A tryptophan stands out in this binding site, which it shares with two phenylalanines, several prolines and many acidic side chains. The target is a DUF2442 domain-containing protein from Eggerthella, possibly just one domain of it, and the binder is a helical miniprotein of 72 residues.

Target: MRQELLENCLVVGPKPSEPHVVAVSAEDSRHLLLEYETGERKRFDASPWFKGEFFSRLGDAEYFQRVRVIDGGMAVGWPEGQDIGPEDLYDLGVPVQ

Starting binder: GPSFARRILIRIQIAFRRYGYSPKEVIENLSLEILKLLLKRVRLYKEVFPDFYSEVEKEILKRIEEKKAEQQ

Folding the sequences together gives this model.
């Protein structure tokens, strides 16, 4: 199994291989438009995350619009700390032209 | 810090979802302090995807107890 130092901690497992997100916006109250450093564009349905005490905030359209690229393009996130990780964005995002 | 815990969780998700590694394998060498931070984050995600994050939570809790015993 591969090992790697991350912030002075030995971490085991593969690195993320997805390209980084360079831009994100809310297309509507539940979809994100993602642009990747490769030029790929994807439409991502975020509504499966609209559950629970913490994440259900994303279902508020005004709050949802405050999404931004975080962690150097590894994720997208919202002001209160909600986030969606790179593998979910890339794997579940639908390519668009 | 908190972004640190998020990056570890990303590694867990990729390891399991893409490569079939268990959460146990990824968290094995994490310090007790980092495991506690990770646990807090996992509990938030468990409300969204309970099946996966309940398994991750169980492995983290188990590892926390093991680390406490190792520090004796």
């Amino acid at each position: 199994m591969r090992q790697e130092l991350l912030e002075n901690c030995l971490v085991v497992g593969p690195k993320p291989s997805e390209p980084h997100v360079v831009a994100v916006s809310a297309e509507d109250s539940r979809h994100l438009l993602l642009e990747y450093e490769t030029g790929e564009r994807k439409r991502f349905d975020a509504s499966p995350w609209f559950k629970g005490e913490f994440f259900s905030r994303l279902g508020d359209a005004e709050y949802f619009q405050r999404v931004r690229v975080i962690d150097g393009g590894m994720a997208v996130g919202w002001p209160e700390g909600q986030d969606i990780g790179p593998e979910d964005l890339y794997d579940l995002g639908v390519p668009v032209q | 810090g908190p972004s640190f815990a998020r990056r570890i969780l990303i590694r867990i998700q990729i390891a399991f979802r893409r490569y079939g590694y268990s959460p146990k394998e990824v968290i094995e060498n994490l310090s007790l302090e980092i495991l506690k931070l990770l646990l807090k984050r996992v509990r938030l995600y468990k409300e969204v995807f309970p099946d996966f994050y309940s398994e991750v939570e169980k492995e983290i809790l188990k590892r926390i107890e093991e680390k406490k015993a190792e520090q004796q």

Every structure and every change in binding here comes from computation, not measurement. Substitutions are always in the binder, and target residues are marked as such. Each mutant is compared with the parent sequence, the best design so far, and is dropped unless it becomes the new parent.

What does I10V+A15S+E25I+F49Y do?

Prediction: It is expected to hurt badly. In helix 1, V10 keeps isoleucine's contact with target P86, while Y49, in a loop, still meets target W49. The damage may lie elsewhere, as binder R7 loses its salt bridge to target E7 and binder R41 its hydrogen bond to the target G81 backbone.

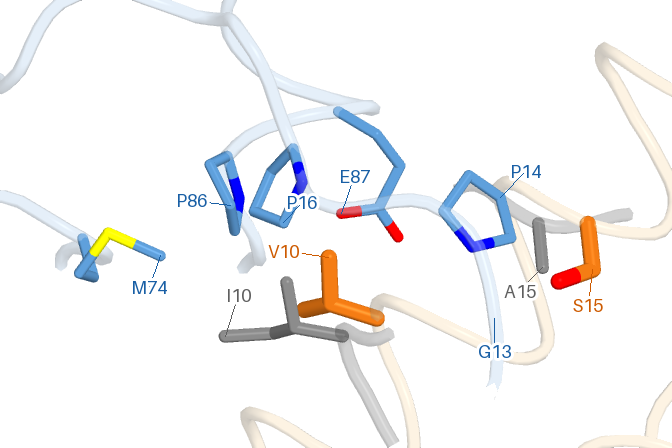
I10V and A15S near target P14, P16 and P86, with old side chains gray, new ones orange and target residues blue. Dashes in these pictures mark polar contacts in a single prediction; a bond that most other predictions lack is treated as absent in the text.

How does R18Y+L30E+L44I+E47Y fare?

Prediction: It binds far worse in the model, and cannot be placed reliably. Binder R18 pairs with target E18 and D91 in the parent, which an uncharged tyrosine could not mimic, but any of the substitutions could be responsible.

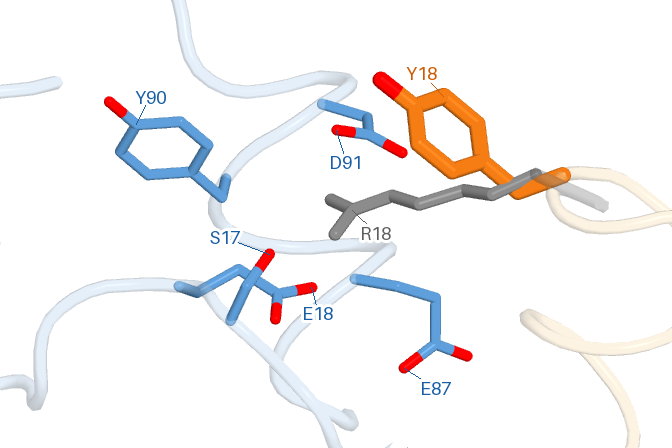
R18Y laid onto the parent's pose, near target E18 and D91.

What follows from R11N+A15Q+R41H+Y45N?

Prediction: The modelled interface deteriorates sharply, and the binder shifts. N11 gives up arginine's bonds to target E4 and the G13 backbone. In helix 3, H41 and N45 lose their predecessors' bonds to target D83, probably for lack of reach. New hydrogen bonds from Q15 to the target backbone do not compensate.

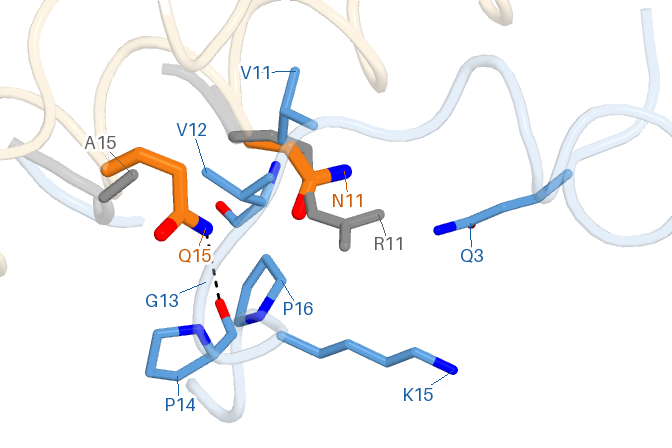
R11N and A15Q beside target V11 through P16.

And R17Y+R18K+Y21F?

Prediction: A loss is expected. At the end of helix 1, Y17 forfeits arginine's salt bridges to target E87 and D88, and K18 holds target E18 but not D91. In the following loop, F21 leaves target P14. Weaker pairing with the acidic patch is a plausible cause.

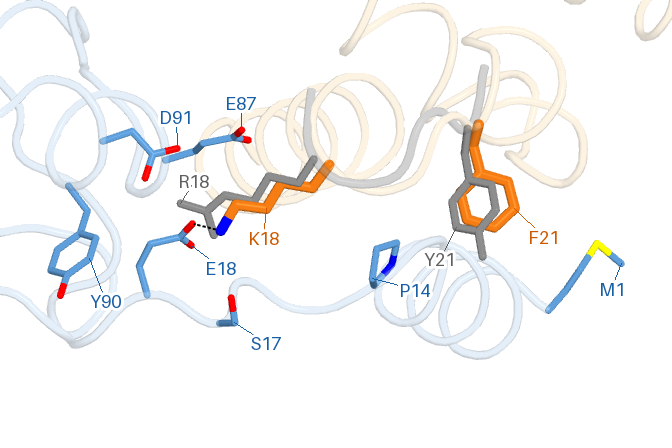
R18K and Y21F with target P14, E18 and D91.

Where does R6N+Q13A+Y45F lead?

Prediction: This mutant is predicted to bind worse. N6 replaces arginine's salt bridges to target D71 and D83 with neutral hydrogen bonds, and A13 cannot bond to target E87. F45 still lies against target F55 but lacks the hydroxyl that reached D83. Each change weakens or removes a link to a carboxylate.

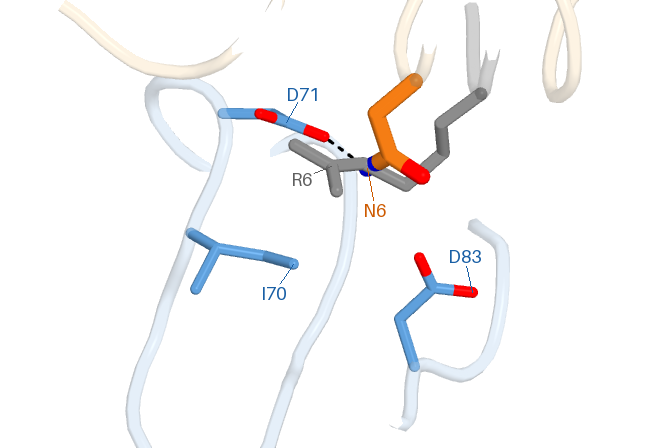
R6N beside target I70, D71 and D83.

What happens with I10K+R18K+E28K?

Prediction: The modelled interface improves, and this becomes the parent sequence. Where isoleucine simply touched target P86, K10 lies along target A75, G85 and P86 and forms salt bridges with D71 and D83. K18 keeps arginine's partners, target E18 and D91, while K28 has no stable contact. Added positive charge probably suits this acidic target, though no substitution is tested alone.

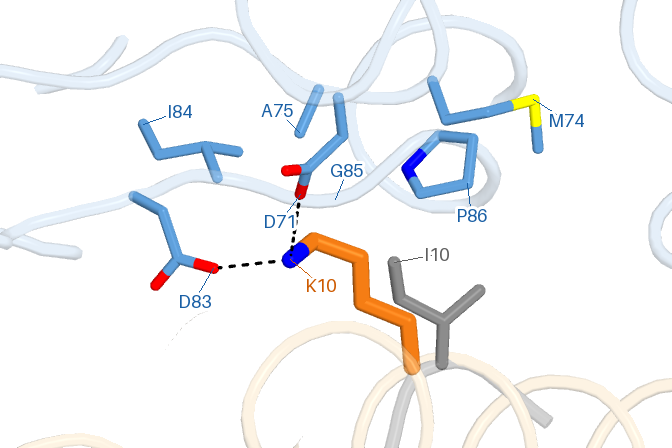
I10K among target D71, D83, G85 and P86.

What is the effect of R7P+K10V+Q13Y+N29I?

Prediction: A large loss is computed, with a shifted pose. V10 cannot make lysine's salt bridges, and P7 drops arginine's contact with target D71 and may distort helix 1. Y13 retains a hydrogen bond to target D88, though not glutamine's bond to E87.

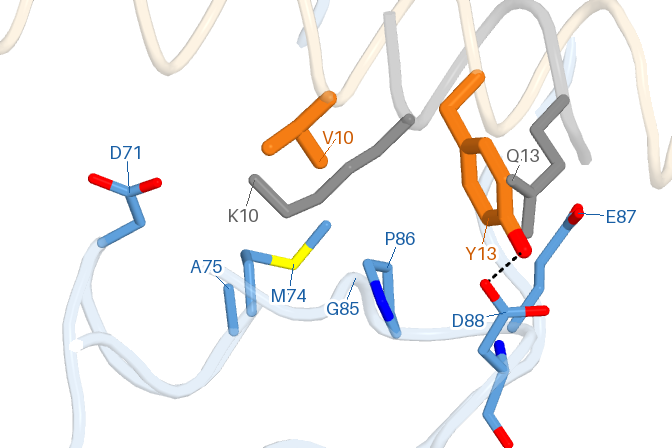
K10V and Q13Y near target D71, P86, E87 and D88.

How about S3T+N29V+I34M+E47M?

Prediction: It is predicted to bind much worse. The main change is in helix 3, where E47 rested on target G52 and hydrogen-bonded to the E53 backbone. M47 only grazes that loop. The lost bond may outweigh any relief of repulsion from target E53.

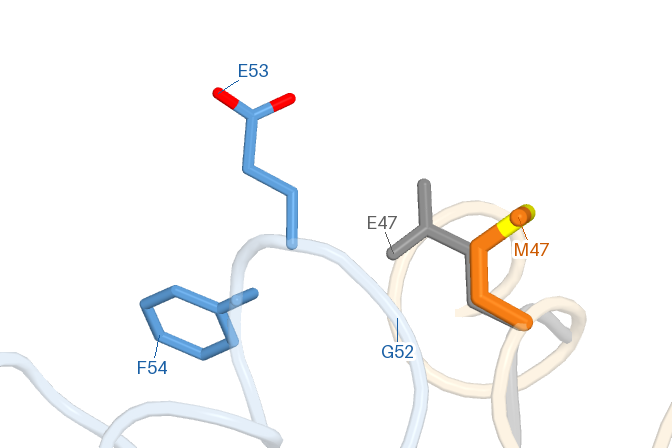
E47M beside target G52, E53 and F54.

What comes of R7Y+I8T+Q13E+L44P?

Prediction: The modelled interface is far poorer. E13 loses glutamine's hydrogen bonds to target E87 and D88 and brings a like charge near them. Y7 trades target D71 for M74. P44 still touches target F54, but proline may disrupt helix 3.

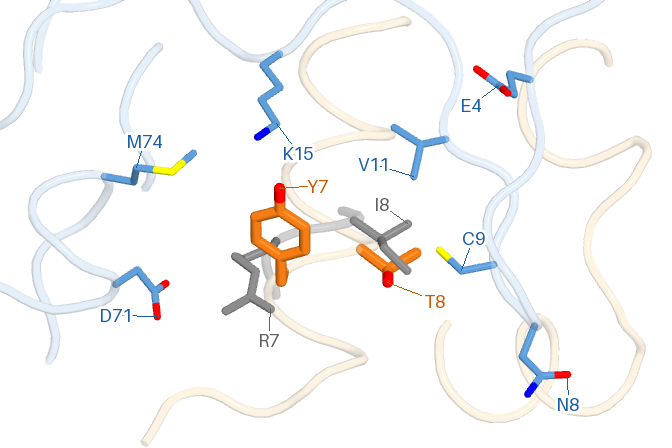
R7Y and I8T near target C9, V11, D71 and M74.

What does K10L+L30H+V48E change?

Prediction: It is expected to hurt greatly, and no dependable binding arrangement emerges. Leucine removes the charge facing target D71 and D83, while glutamate adds one where valine nestled against target W49 and F55. Either mismatch could contribute.

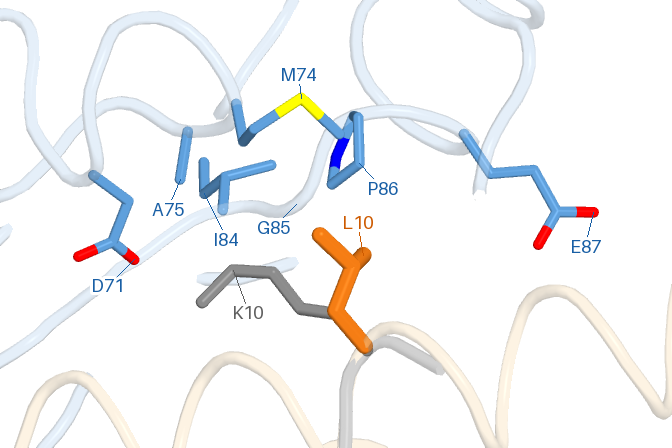
K10L laid onto the parent's pose, near target D71, G85 and P86.

What about R6V+R7K+N29H+E47Y?

Prediction: Modelled binding falls steeply. K7 gains a salt bridge to target E7, but V6 surrenders arginine's bridges to target D71 and D83. Like methionine before it, Y47 loses the bond to the target E53 backbone, suggesting that bulk cannot replace glutamate there.

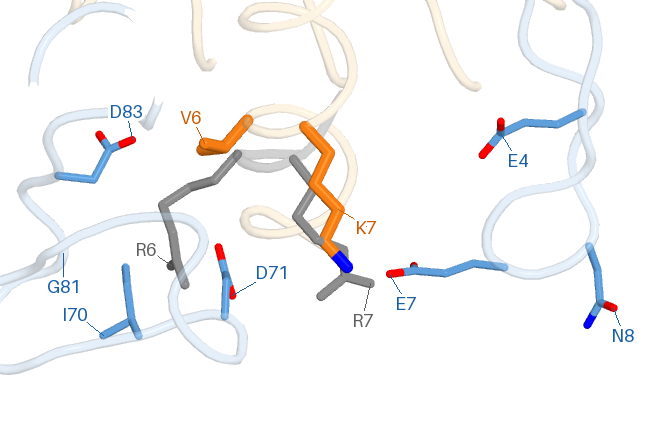
R7K and R6V near target E7, D71 and D83.

How does Q13M+Y19K+R41L+L44K compare?

Prediction: This is a large predicted loss. M13 lets go of target E87 and D88, K19 leaves target P14, and L41 abandons target G81 and D83. Nonpolar side chains at 13 and 41 cannot supply the old hydrogen bonds. K44 stays against target F54.

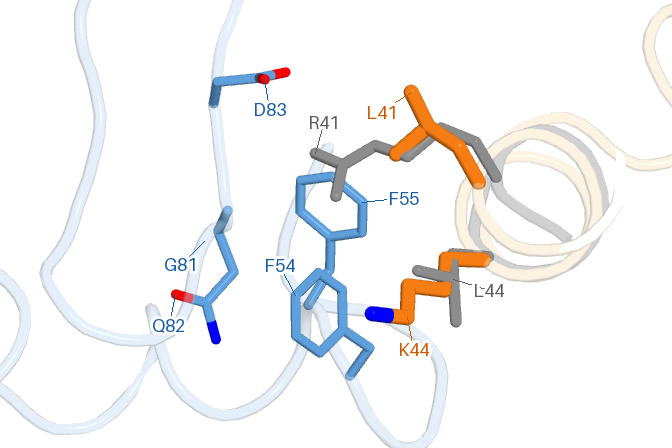
R41L and L44K near target F54, G81 and D83.

What results from S3Y+Y19M+E25R+I34V?

Prediction: It is expected to bind worse. M19 keeps tyrosine's contact with target P14, and the other new side chains only skim the target. Binder R11 loses its hold on target G13 and P16, but the substituted residues' own contacts offer little explanation.

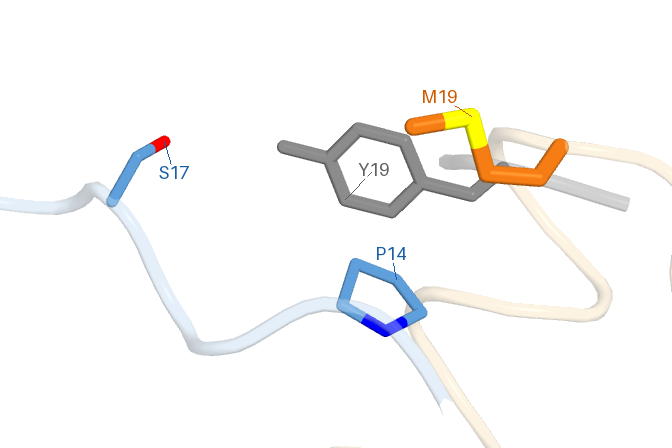
Y19M beside target P14 and S17.

And Q13R+Y19V+Y21F+Y45F?

Prediction: The modelled interface deteriorates markedly. R13 forms a salt bridge with target E87 but drops glutamine's bond to D88. V19 and F21 keep their contacts around target P14. F45 again loses the hydrogen bond to target D83, and binder K10 also parts from D83, so that aspartate may be left short of partners.

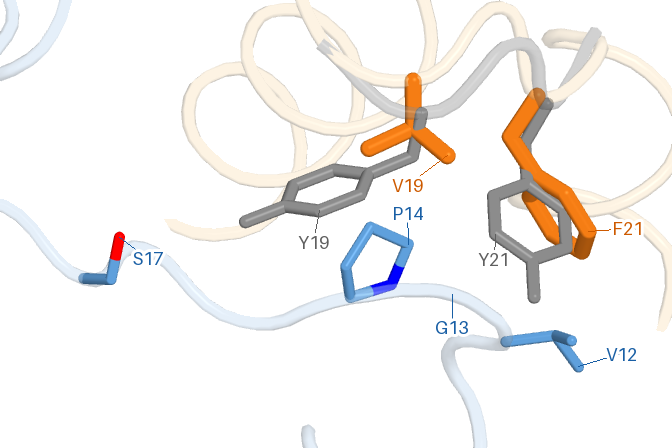
Y21F and Y19V along target V12, G13 and P14.

What does L9A+I12V+F16H+E59A bring?

Prediction: It is expected to help, and becomes the new parent sequence. None of these positions, in helices 1 and 4, touches the target steadily before or after. Binder R7 regains its salt bridge to target E7, while binder K10 loses its bridges to target D71 and D83. The benefit is presumably indirect, perhaps through how helix 1 sits.

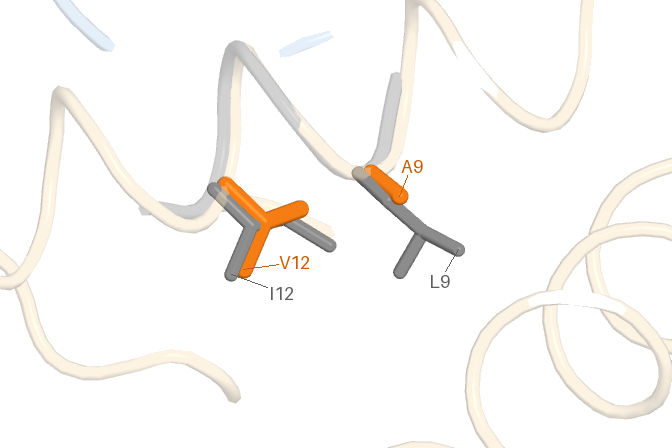
L9A and I12V, with no target residue close enough to be drawn.

How does R11K+R41K+L44N perform?

Prediction: It is predicted to bind far worse. Binder R11 hydrogen-bonded to target N8 and the G13 and P14 backbone, whereas K11 finds no lasting partner. K41 loses arginine's bonds to target G81 and D83, and N44 stays on target F54. Charge alone seems insufficient, as lysine lacks arginine's broad array of hydrogen-bond donors.

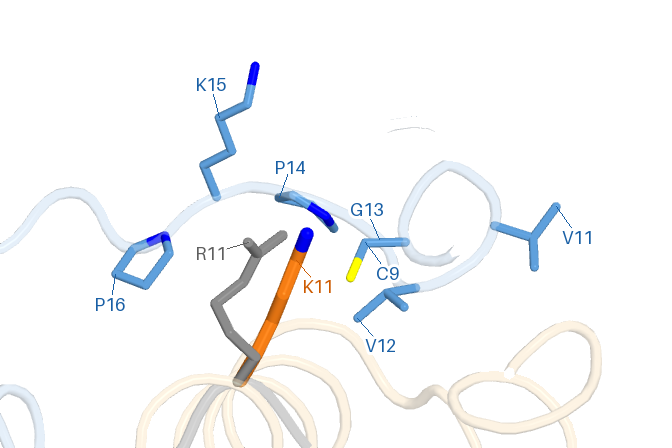
R11K near target V11, G13, P14 and P16.

What happens with R11K+L30A+F49Q?

Prediction: A large loss is modelled, and the binder moves. K11 pairs with target E7 instead of the loop that arginine held. A30 swaps leucine's contact with target L10 for a backbone bond to C9, and Q49 leaves target W49 for D88. The new polar links apparently cannot replace the lost bonds and packing.

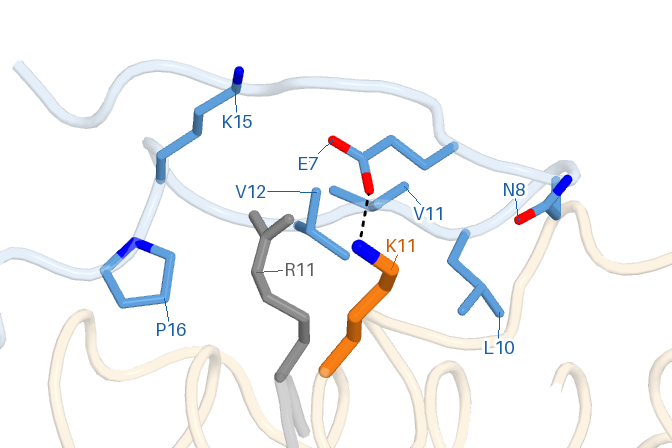
R11K near target E7, N8 and V11.

What is the outcome of I8V+R11F+I14T+L44A?

Prediction: It is expected to hurt, and the pose shifts. F11 cannot donate arginine's hydrogen bonds, and the shorter V8 loses target E7 and V11. T14 still meets target P16 and bonds to E87, while A44 remains against target F54, so positions 8 and 11 are likelier causes.

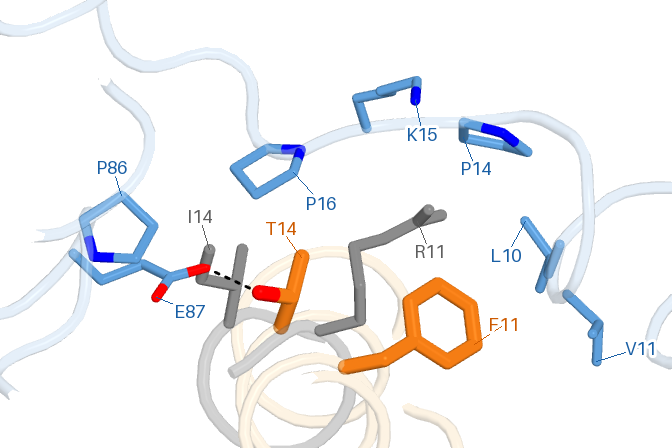
R11F and I14T near target V11, P14, P16 and E87.

Where does R7I+K10V+Q13F+Y19K leave the design?

Prediction: Binding is computed to weaken, with the binder displaced. I7 loses arginine's salt bridges to target E7 and D71. V10, F13 and K19 all disengage, giving up target P86, E87 and P14 respectively. Nonpolar replacements probably suit the acidic surface poorly.

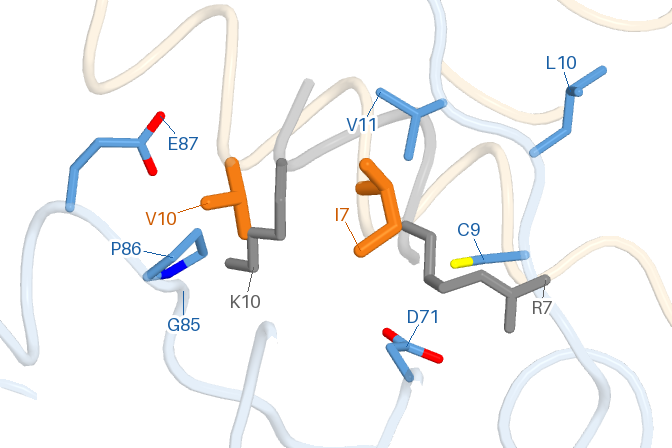
R7I and K10V near target D71, G85 and P86.

The best design overall carries I10K+R18K+E28K and L9A+I12V+F16H+E59A. It is predicted to bind far better than the starting binder, with a confidently modelled interface.

Final binder: GPSFARRIAKRVQIAHRKYGYSPKEVIKNLSLEILKLLLKRVRLYKEVFPDFYSEVEKAILKRIEEKKAEQQ

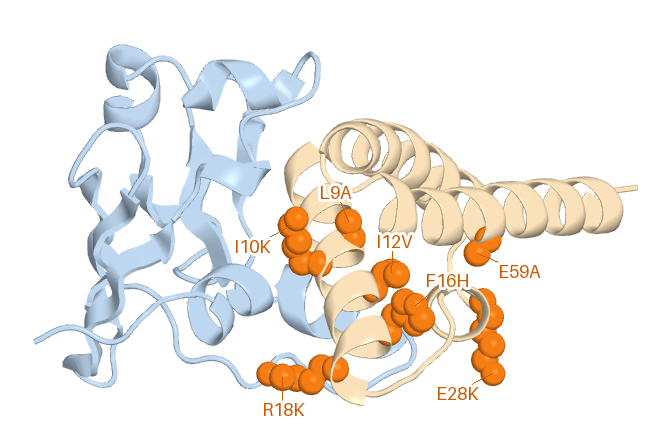
The final complex, with the target pale blue, the binder pale orange and side chains that differ from the start as orange spheres.

What does this target want from a binder?

The predictions favor a positively charged helix 1, with R6 and R7 facing target D71 and E7, R17 facing target E87 and D88, and K18 facing target E18 and D91. Lysine is favored at 10, along target G85 and P86, although its salt bridges appear dispensable. They also favor well-placed hydrogen bonds: binder R11 to the target G13 and P14 backbone, Q13 to target E87 and D88, R41 and Y45 to target D83, and E47 to the target E53 backbone.

Nonpolar packing completes the modelled interface. Binder L44, V48 and F49 cover target F54, F55 and W49, while binder I14, Y19 and Y21 rest against target P16 and P14.

Because substitutions always come in groups, individual preferences remain inferences. The predictions argue against helical prolines, acids at 13 or 48, lysine for arginine at 11 or 41, and nonpolar replacements for the side chains that bond to the target's carboxylates.